# Reworking a nanobody against an LprI-like domain from Maritimibacter

## The starting design and how it sits

The target is the lysozyme inhibitor LprI-like N-terminal domain-containing protein from Maritimibacter. The binder is a nanobody of 122 residues, and both chains are numbered sequentially from their first residue, not by an antibody scheme. Every structure and every gain, loss or standstill described here was computed, not measured.

Target sequence: MMRFLIASFCLLATPAVAQDLTYDFAHSRDCIAATDDWFEKLQCIGTSANRCMEDTEGGYSTVGTGACIWAEYEDWDAELNALYGPLRERLANDDKVNEMPVSTSDALRDAQRAWIPWRDAACAFERSKWGGGTGGGPAEAGCLMQMTAERALSLRNELEFH

Starting binder sequence: QVQLVETGGGLVQAGGSLRLSCAASGNIASIYRMGWYRQAPGKQRELVAAIYPNGFTLYADSVQGRFTISRDNAKNAVYLQMNSLTPEDTAVYFCNARPRAGPGTTGGQSYWGQGTQVTVSS

Co-folded model of the target and the binder:
């Protein structure tokens, strides 16, 4: 109860209403669509955040950088979630048809459940290297964007070959 | 296996500038981010600047606006331009490469250069 009130006061202090981003996920999506090479797809991660920093008033400030990166992280998180459900269903159907003794669909669920807290902890670790300075937030956001994008692309690759 | 070689340290008067260079070789594709740490005598090593895969840069509050990190992908090199130097910036500066984070690489072994001394005289 009291932890929520403390967290709420911190969130109410954020200047989110002051940030008007010029952001479009299409920049990253189109970059990825333009290549079949896995390494080149990975280089596309952050393209929309970079354009956001360039196009937004104050986009290269610490606050603006963090906001732009967070926006692309949110799109990759949505992409990951959109890919997960259909892949789970396809694996479940394949497991049944092939009479699999161990469910590959359940294995993906369990892997994803373990992966999420691991990602969050790994990115908190990257944040901690900034010693509580203003770079910590953007560093955490960048880590979350990168890891989530890589996971989403990995699941997309799995879905496309089923 | 990434090797990092720093150059560009030295002695400079307060208010002056220096540019550090770090050349990377080996498995460059394994690198998530490059950065510069510094360690003054008797102090803990601190991260002062970093450049991330998409090119965004971050700085410690103590150097914000004075230091600039940049990258030359063709040379696999990272630079630290240090302006308006003060005696408080005196330290050994280390180039650092953090491997890409993933389920099998949680906070894995960072790669370090040998360090280069920067001395700022008053």
């Amino acid at each position: 109860m009291m932890r929520f009130l403390i967290a709420s006061f911190c969130l109410l202090a954020t200047p989110a209403v002051a940030q008007d981003l010029t952001y479009d996920f299409a920049h990253s999506r189109d970059c990825i669509a333009a290549t079949d090479d896995w390494f080149e797809k990975l280089q596309c991660i952050g393209t929309s955040a970079n354009r956001c920093m360039e196009d937004t008033e104050g986009g290269y400030s610490t606050v603006g950088t963090g906001a732009c990166i967070w926006a692309e992280y949110e799109d990759w998180d949505a992409e990951l979630n959109a890919l997960y459900g259909p892949l789970r269903e396809r694996l479940a159907n394949d497991d049944k048809v092939n009479e699999m003794p161990v469910s590959t669909s359940d294995a993906l669920r369990d892997a994803q459940r373990a992966w999420i807290p691991w990602r969050d902890a790994a990115c908190a670790f990257e944040r901690s290297k900034w010693g509580g300075g203003t770079g910590g937030g953007p560093a955490e956001a960048g880590c979350l964007m990168q890891m989530t994008a890589e996971r989403a692309l990995s699941l997309r690759n799995e879905l496309e070959f089923h | 296996q990434v090797q990092l070689v720093e150059t560009g340290g030295g002695l400079v008067q307060a208010g002056g500038s220096l540019r550090l260079s770090c050349a990377a070789s080996g498995n460059i594709a394994s690198i998530y981010r490059m950065g510069w740490y510094r360690q003054a005598p008797g102090k803990q090593r601190e991260l002062v600047a970093a450049i991330y895969p998409n090119g965004f840069t971050l700085y410690a509050d103590s150097v914000q606006g004075r230091f600039t990190i940049s990258r030359d992908n063709a040379k696999n090199a990272v630079y630290l331009q240090m302006n308006s130097l003060t005696p408080e910036d005196t330290a050994v500066y280390f180039c650092n490469a953090r491997p890409r984070a993933g389920p099998g690489t949680t906070g894995g072994q960072s790669y370090w250069g040998q360090g280069t001394q920067v001395t700022v005289s008053s």

The nanobody lies across a mostly helical surface of the target. From CDR1, Tyr32 hydrogen-bonds to the backbone of the target's Cys143 and rests on Gln146, while Arg33 forms a salt bridge with Glu126, close to the like-charged Lys129. In CDR2, Phe56 and Leu58 cover a greasy patch that includes the target's Ile69, Trp130, Pro138 and Ala139, and Asn54 bonds to Asn50. In CDR3, Arg98 also pairs with Glu126, Arg100 pairs with Glu150, and Ala101 touches Met147. The framework adds Leu47 against Lys129 and Trp130, and Asp61 bonded to Thr134.

## Round 1: Tyr32→Glu

This substitution replaced the CDR1 tyrosine that bonded to the backbone of the target's Cys143 and leaned on Gln146. It was expected to reduce affinity, so the starting design remained the running best. Glu32 kept only a glancing contact with Cys143. The likely reason is the loss of the aromatic ring, which a small charged chain cannot replace.

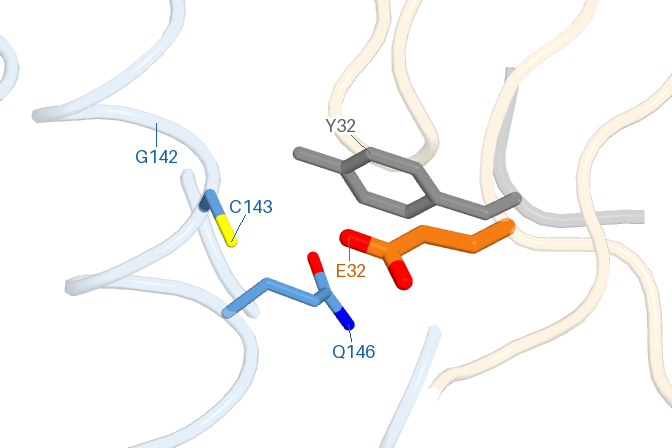
Tyr32→Glu beside the target's Gly142, Cys143 and Gln146, with the old side chain gray, the new one orange and target residues blue. Here and below, any dashes link polar atoms that lie close in one sampled model; the text counts only contacts that most of the models share.

## Round 2: Tyr32→Thr

The same tyrosine, with the same two contacts, was exchanged for a small polar residue. Predicted affinity decreased sharply, and the substitution was dropped. The model gave no reliable placement for the variant, so its contacts cannot be read. Threonine also lacks the ring, and probably leaves much of the tyrosine's space unfilled.

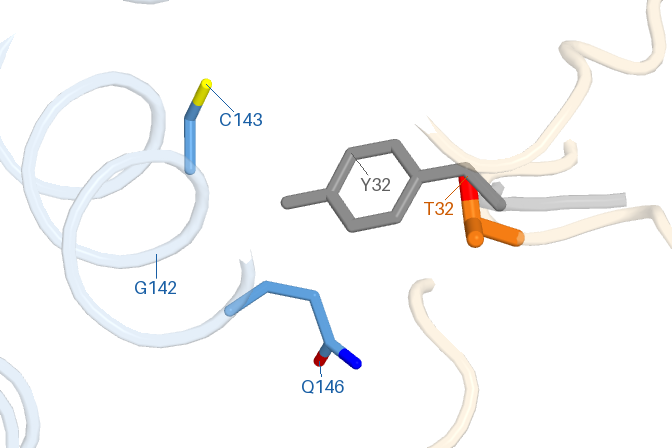
Tyr32→Thr, laid onto the earlier design's pose, near the target's Gly142, Cys143 and Gln146.

## Round 3: Arg98→Asn with Ala101→Ile

Two CDR3 positions changed together. Arg98 had paired with the target's Glu126 while sitting near the like-charged Lys129, and Ala101 had touched Met147. The pair was predicted to boost binding, and both substitutions were carried forward. Asn98 made only light contact with Glu126 and Lys129, Ile101 nestled against Trp118, and Tyr32 lost its bond to the Cys143 backbone. The larger greasy side chain at 101 may have helped, but the two effects cannot be separated.

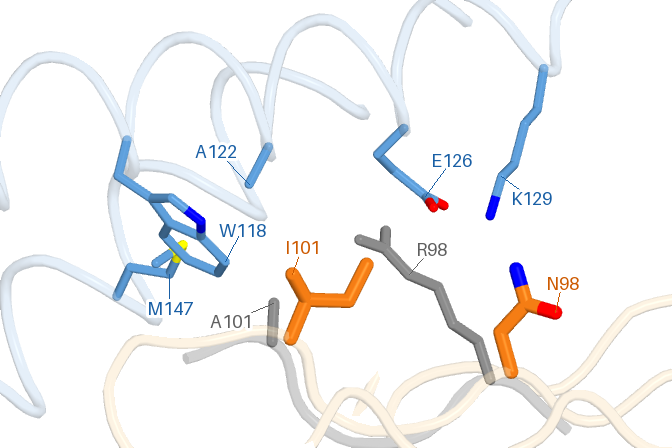
Arg98→Asn and Ala101→Ile near the target's Trp118, Ala122, Glu126, Lys129 and Met147.

## Round 4: Phe56→Lys with Pro103→Lys

In the running best, Phe56 of CDR2 was buried against the target's Met53, Thr65, Ile69 and Gly142, and Pro103 of CDR3 rested on Trp115 and Trp118. Replacing both with lysine was expected to hurt binding badly, and neither was kept. No dependable pose emerged. Placing charge where greasy side chains had sat is a plausible cause, though the share of each lysine is unknown.

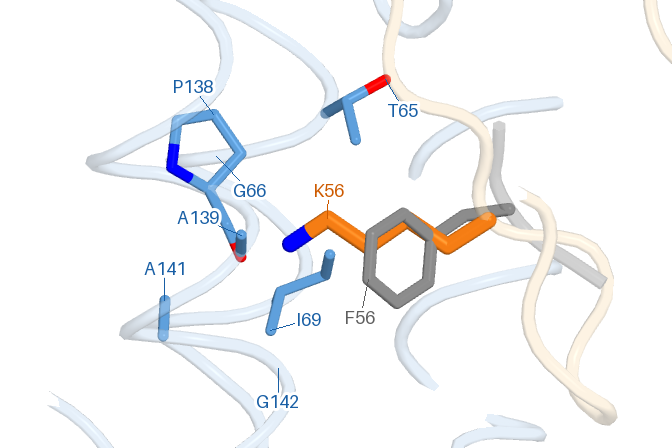
Phe56→Lys, laid onto the earlier design's pose, near the target's Thr65, Gly66, Ile69, Pro138, Ala139, Ala141 and Gly142.

## Round 5: Gln109→Tyr

Gln109, late in CDR3, had no lasting contact with the target. Its substitution left predicted affinity essentially unchanged, and the running best stood. Tyr109 did not reach the target either. Elsewhere, Ile101 gained contact with Cys143 and Asp61 lost a bond to the Thr134 backbone. A position facing away from the interface would be expected to matter little.

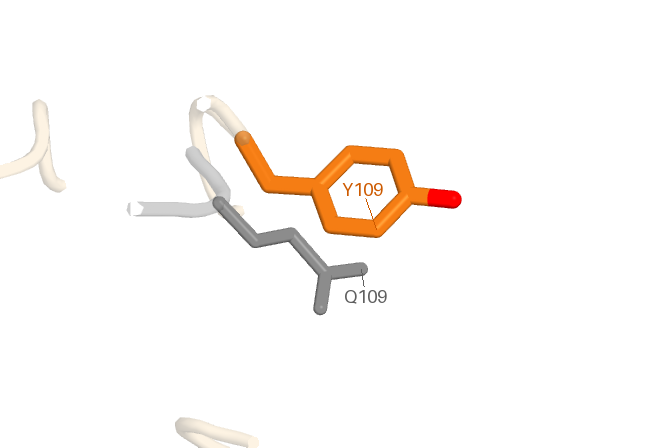
Gln109→Tyr, with no target residue close enough to be drawn.

## Round 6: Tyr32→Lys

By now Tyr32 rested on the target's Gln146 without its earlier backbone bond. Lysine in its place was predicted to diminish binding greatly, and it was rejected. Lys32 only brushed Met147, and Pro103 lost its contact with Trp115. As with glutamate and threonine, the missing aromatic ring is the simplest explanation.

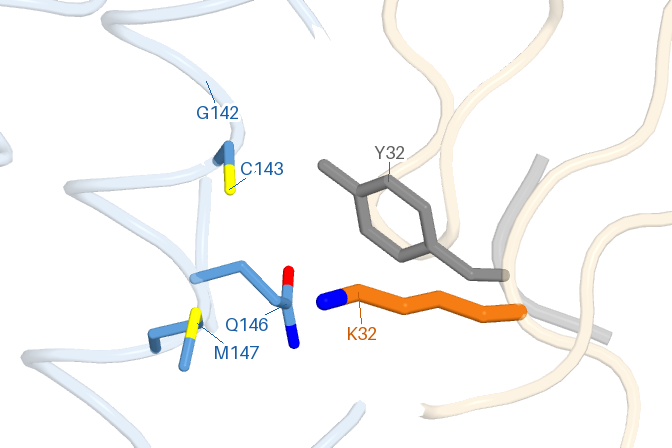
Tyr32→Lys near the target's Gly142, Cys143, Gln146 and Met147.

## Round 7: Leu58→Gly

Leu58, in CDR2, filled a patch formed by the target's Trp130, Gly135, Pro138 and Ala139. Cutting it back to glycine brought a large drop in predicted affinity, and leucine stayed. The variant had no trustworthy pose. Since this was a lone substitution, the loss traces to this position, probably because glycine has no side chain to fill the greasy patch.

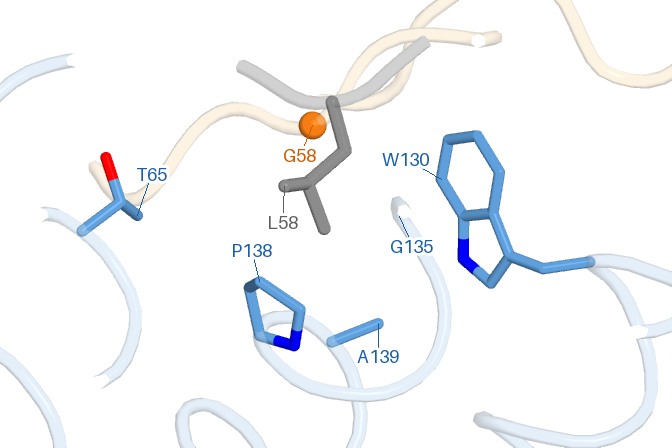
Leu58→Gly near the target's Thr65, Trp130, Gly135, Pro138 and Ala139.

## Round 8: Ala29→Pro with Gly104→Leu

Neither Ala29 in CDR1 nor Gly104 in CDR3 held a steady contact in the running best. Together, their substitutions were expected to reduce affinity, and neither was adopted. The new residues made no steady contact, while neighbouring Pro103 lost its hold on the target's Trp118. The contacts do not fully explain the result; altered loop shape is possible, since proline is rigid and glycine flexible.

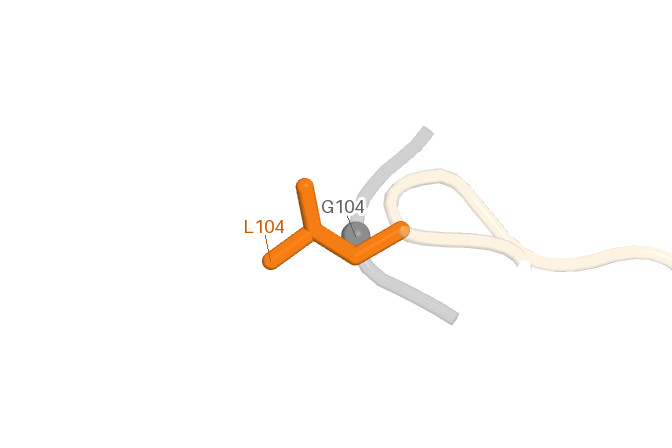
Gly104→Leu, with no target residue close enough to be drawn.

## Round 9: Tyr59→Phe with Pro103→Thr

Tyr59, in CDR2, grazed the target's Trp130, whereas Pro103 rested on Trp115 and Trp118. Changing both made no real difference to predicted affinity, so the running best was retained. Phe59 still grazed Trp130, but Thr103 held nothing steadily. The model also lost Arg33's salt bridge and Tyr52's hydrogen bond, both with Glu126. Why these losses cost so little is not clear from the contacts.

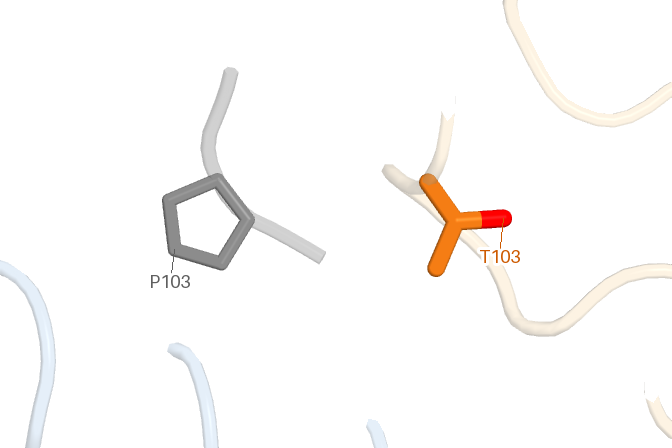
Pro103→Thr, with the old binder laid onto the new pose and no target residue close enough to be drawn.

## Round 10: Asn54→Ala

Asn54, in CDR2, lay against the target's Gly46 and Asn50, with hydrogen bonds to Asn50 from both its backbone and its side chain. Trimming it to alanine was expected to enhance affinity, and Ala54 joined the running best. The backbone bond to Asn50 survived; the side-chain contacts did not. Perhaps the polar side chain's bond did not repay the cost of stripping water from it.

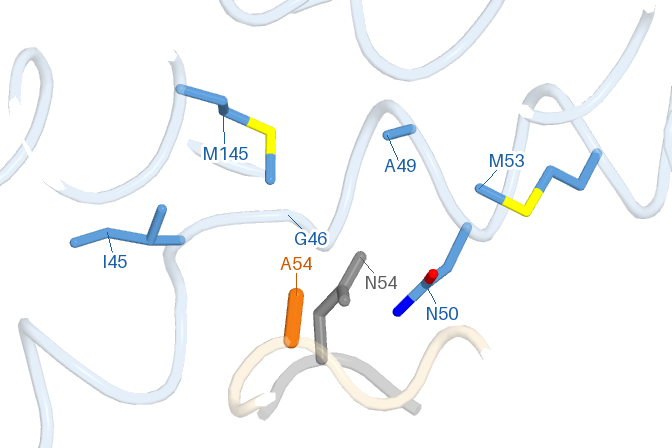
Asn54→Ala near the target's Ile45, Gly46, Ala49, Asn50, Met53 and Met145.

## Round 11: Tyr59→Gly with Asn98→Gly

Both residues had made only light contact: Tyr59 with the target's Trp130, and Asn98 with Glu126 and Lys129. The double substitution came out level with the running best and was not carried forward. Gly59 stayed near Trp130, Gly98 touched nothing steadily, and Tyr32 regained its bond to the Cys143 backbone. Side chains with so little contact probably had little to lose.

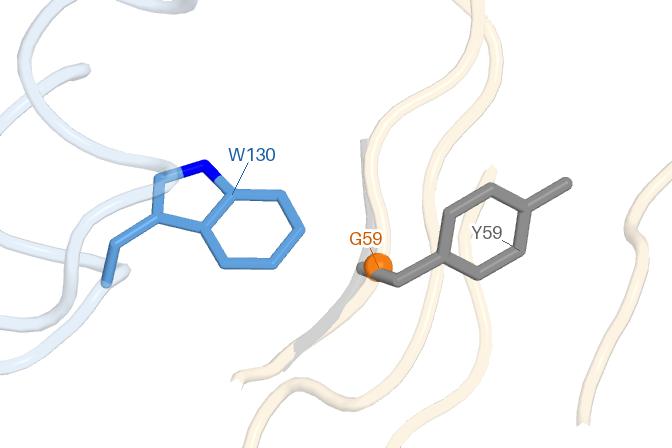
Tyr59→Gly near the target's Trp130.

## Round 12: Pro53→Thr with Leu58→Tyr

Pro53, in CDR2, skimmed the target's Gln146, while Leu58 covered Trp130, Pro138 and Ala139. Predicted affinity fell steeply when both changed, and both were discarded. No credible pose was obtained. Tyrosine may be too bulky or too polar for leucine's place, but threonine's part in the loss remains open.

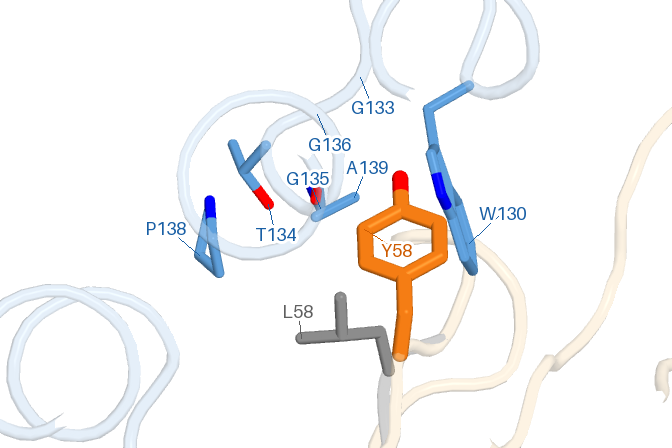
Leu58→Tyr, laid onto the earlier design's pose, near the target's Trp130, Gly133, Thr134, Gly135, Gly136, Pro138 and Ala139.

## Round 13: Tyr59→Phe with Pro103→Phe

Tyr59 again grazed the target's Trp130, and Pro103 now rested on Trp118 alone. Binding was predicted to hold steady, with no reason to replace the running best. Phe59 kept the light touch, but Phe103 found no steady partner. Added aromatic bulk probably brings little when it does not settle against the target.

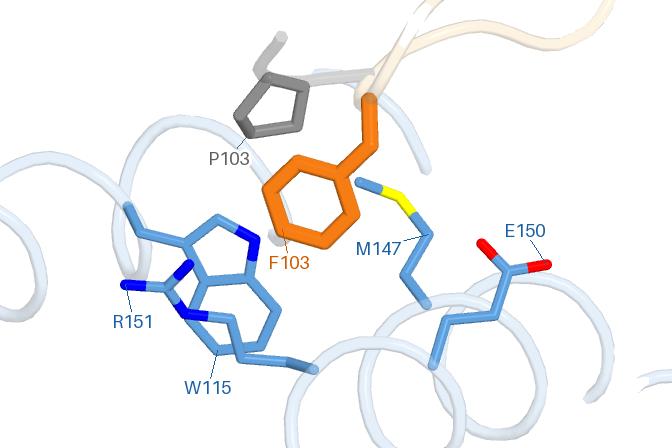
Pro103→Phe, with the old binder laid onto the new pose, near the target's Trp115, Met147, Glu150 and Arg151.

## Round 14: Pro53→Lys with Thr106→Gly

Pro53 still only skimmed the target's Gln146, and Thr106 in CDR3 had no steady contact. This pair was predicted to boost binding, and both substitutions were carried forward. Lys53 came near Gln43, Gln146 and Glu150. Tyr32 regained its Cys143 backbone bond and met Glu126, and Ile101 reached Cys143, although Tyr52 lost its contacts with Glu126 and Arg100 its salt bridge with Glu150. Lysine's positive charge may suit the area near Glu150, but glycine's share is unknown.

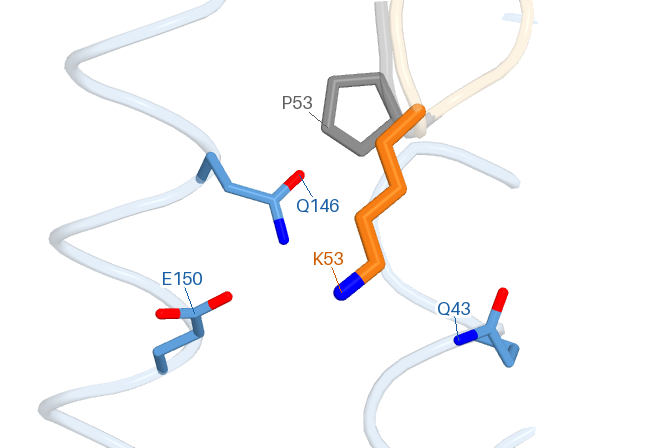
Pro53→Lys near the target's Gln43, Gln146 and Glu150.

## Round 15: Tyr52→Lys with Tyr59→His

Tyr52, in CDR2, hydrogen-bonded to the target's Trp130, which Tyr59 merely grazed. The pair was expected to hurt binding severely, and the running best was left as it stood. The model found no convincing pose. Losing the aromatic ring at 52 is the likelier cause, since 59 had accepted phenylalanine and glycine, but histidine was never tried alone.

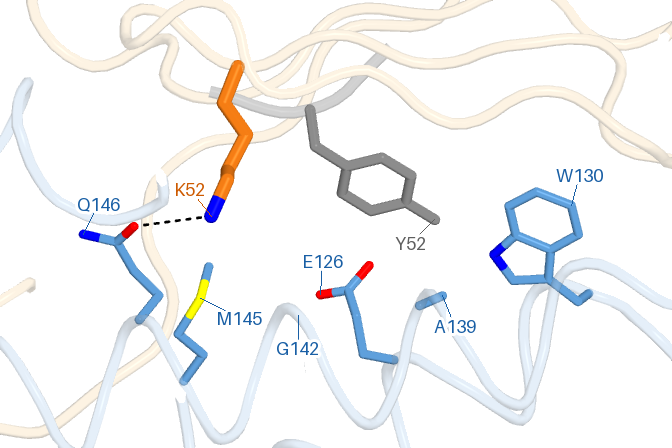
Tyr52→Lys near the target's Glu126, Trp130, Ala139, Gly142, Met145 and Gln146.

## The final design

The overall best is the Round 14 design, which carries Arg98→Asn, Ala101→Ile, Asn54→Ala, Pro53→Lys and Thr106→Gly. Its predicted affinity is far above that of the starting design, and its modelled interface is confident.

Final binder sequence: QVQLVETGGGLVQAGGSLRLSCAASGNIASIYRMGWYRQAPGKQRELVAAIYKAGFTLYADSVQGRFTISRDNAKNAVYLQMNSLTPEDTAVYFCNANPRIGPGTGGGQSYWGQGTQVTVSS

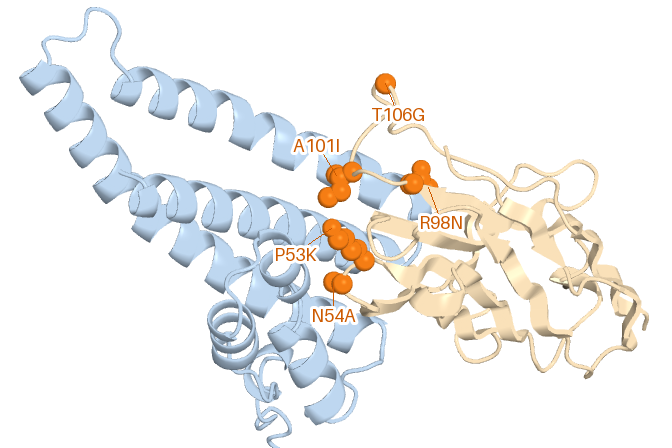
The whole final complex, with the target pale blue, the binder pale orange and the side chains that differ from the start shown as orange spheres.

## What this target wants from a binder

The predictions favor an aromatic residue at 32, facing the target's Cys143 and Gln146: glutamate, lysine and threonine all lost ground there. They favor leucine at 58, against Trp130, Pro138 and Ala139. Glycine failed there alone, and tyrosine failed alongside another change. Phe56 and Tyr52 also look worth keeping, though each was tested only as lysine and only in a pair.

At 54, small is better: alanine keeps the backbone bond to Asn50. Isoleucine at 101 and lysine at 53 appear in improved designs, but each arrived with a partner, so their own value is unproven. Arg98 seems dispensable in that same context, perhaps because Arg33 can still pair with Glu126.

Positions 59 and 109 tolerated the changes that tested them most clearly, and 103 accepted threonine and phenylalanine, so they offer little obvious gain. What to avoid is charge in the greasy CDR2 contacts, loss of bulk at 58, and the combined stiffening and filling of positions 29 and 104. Arg33, Leu47, Ala50 and Asp61 hold contacts in the final model but were never varied, so their importance is still only inferred.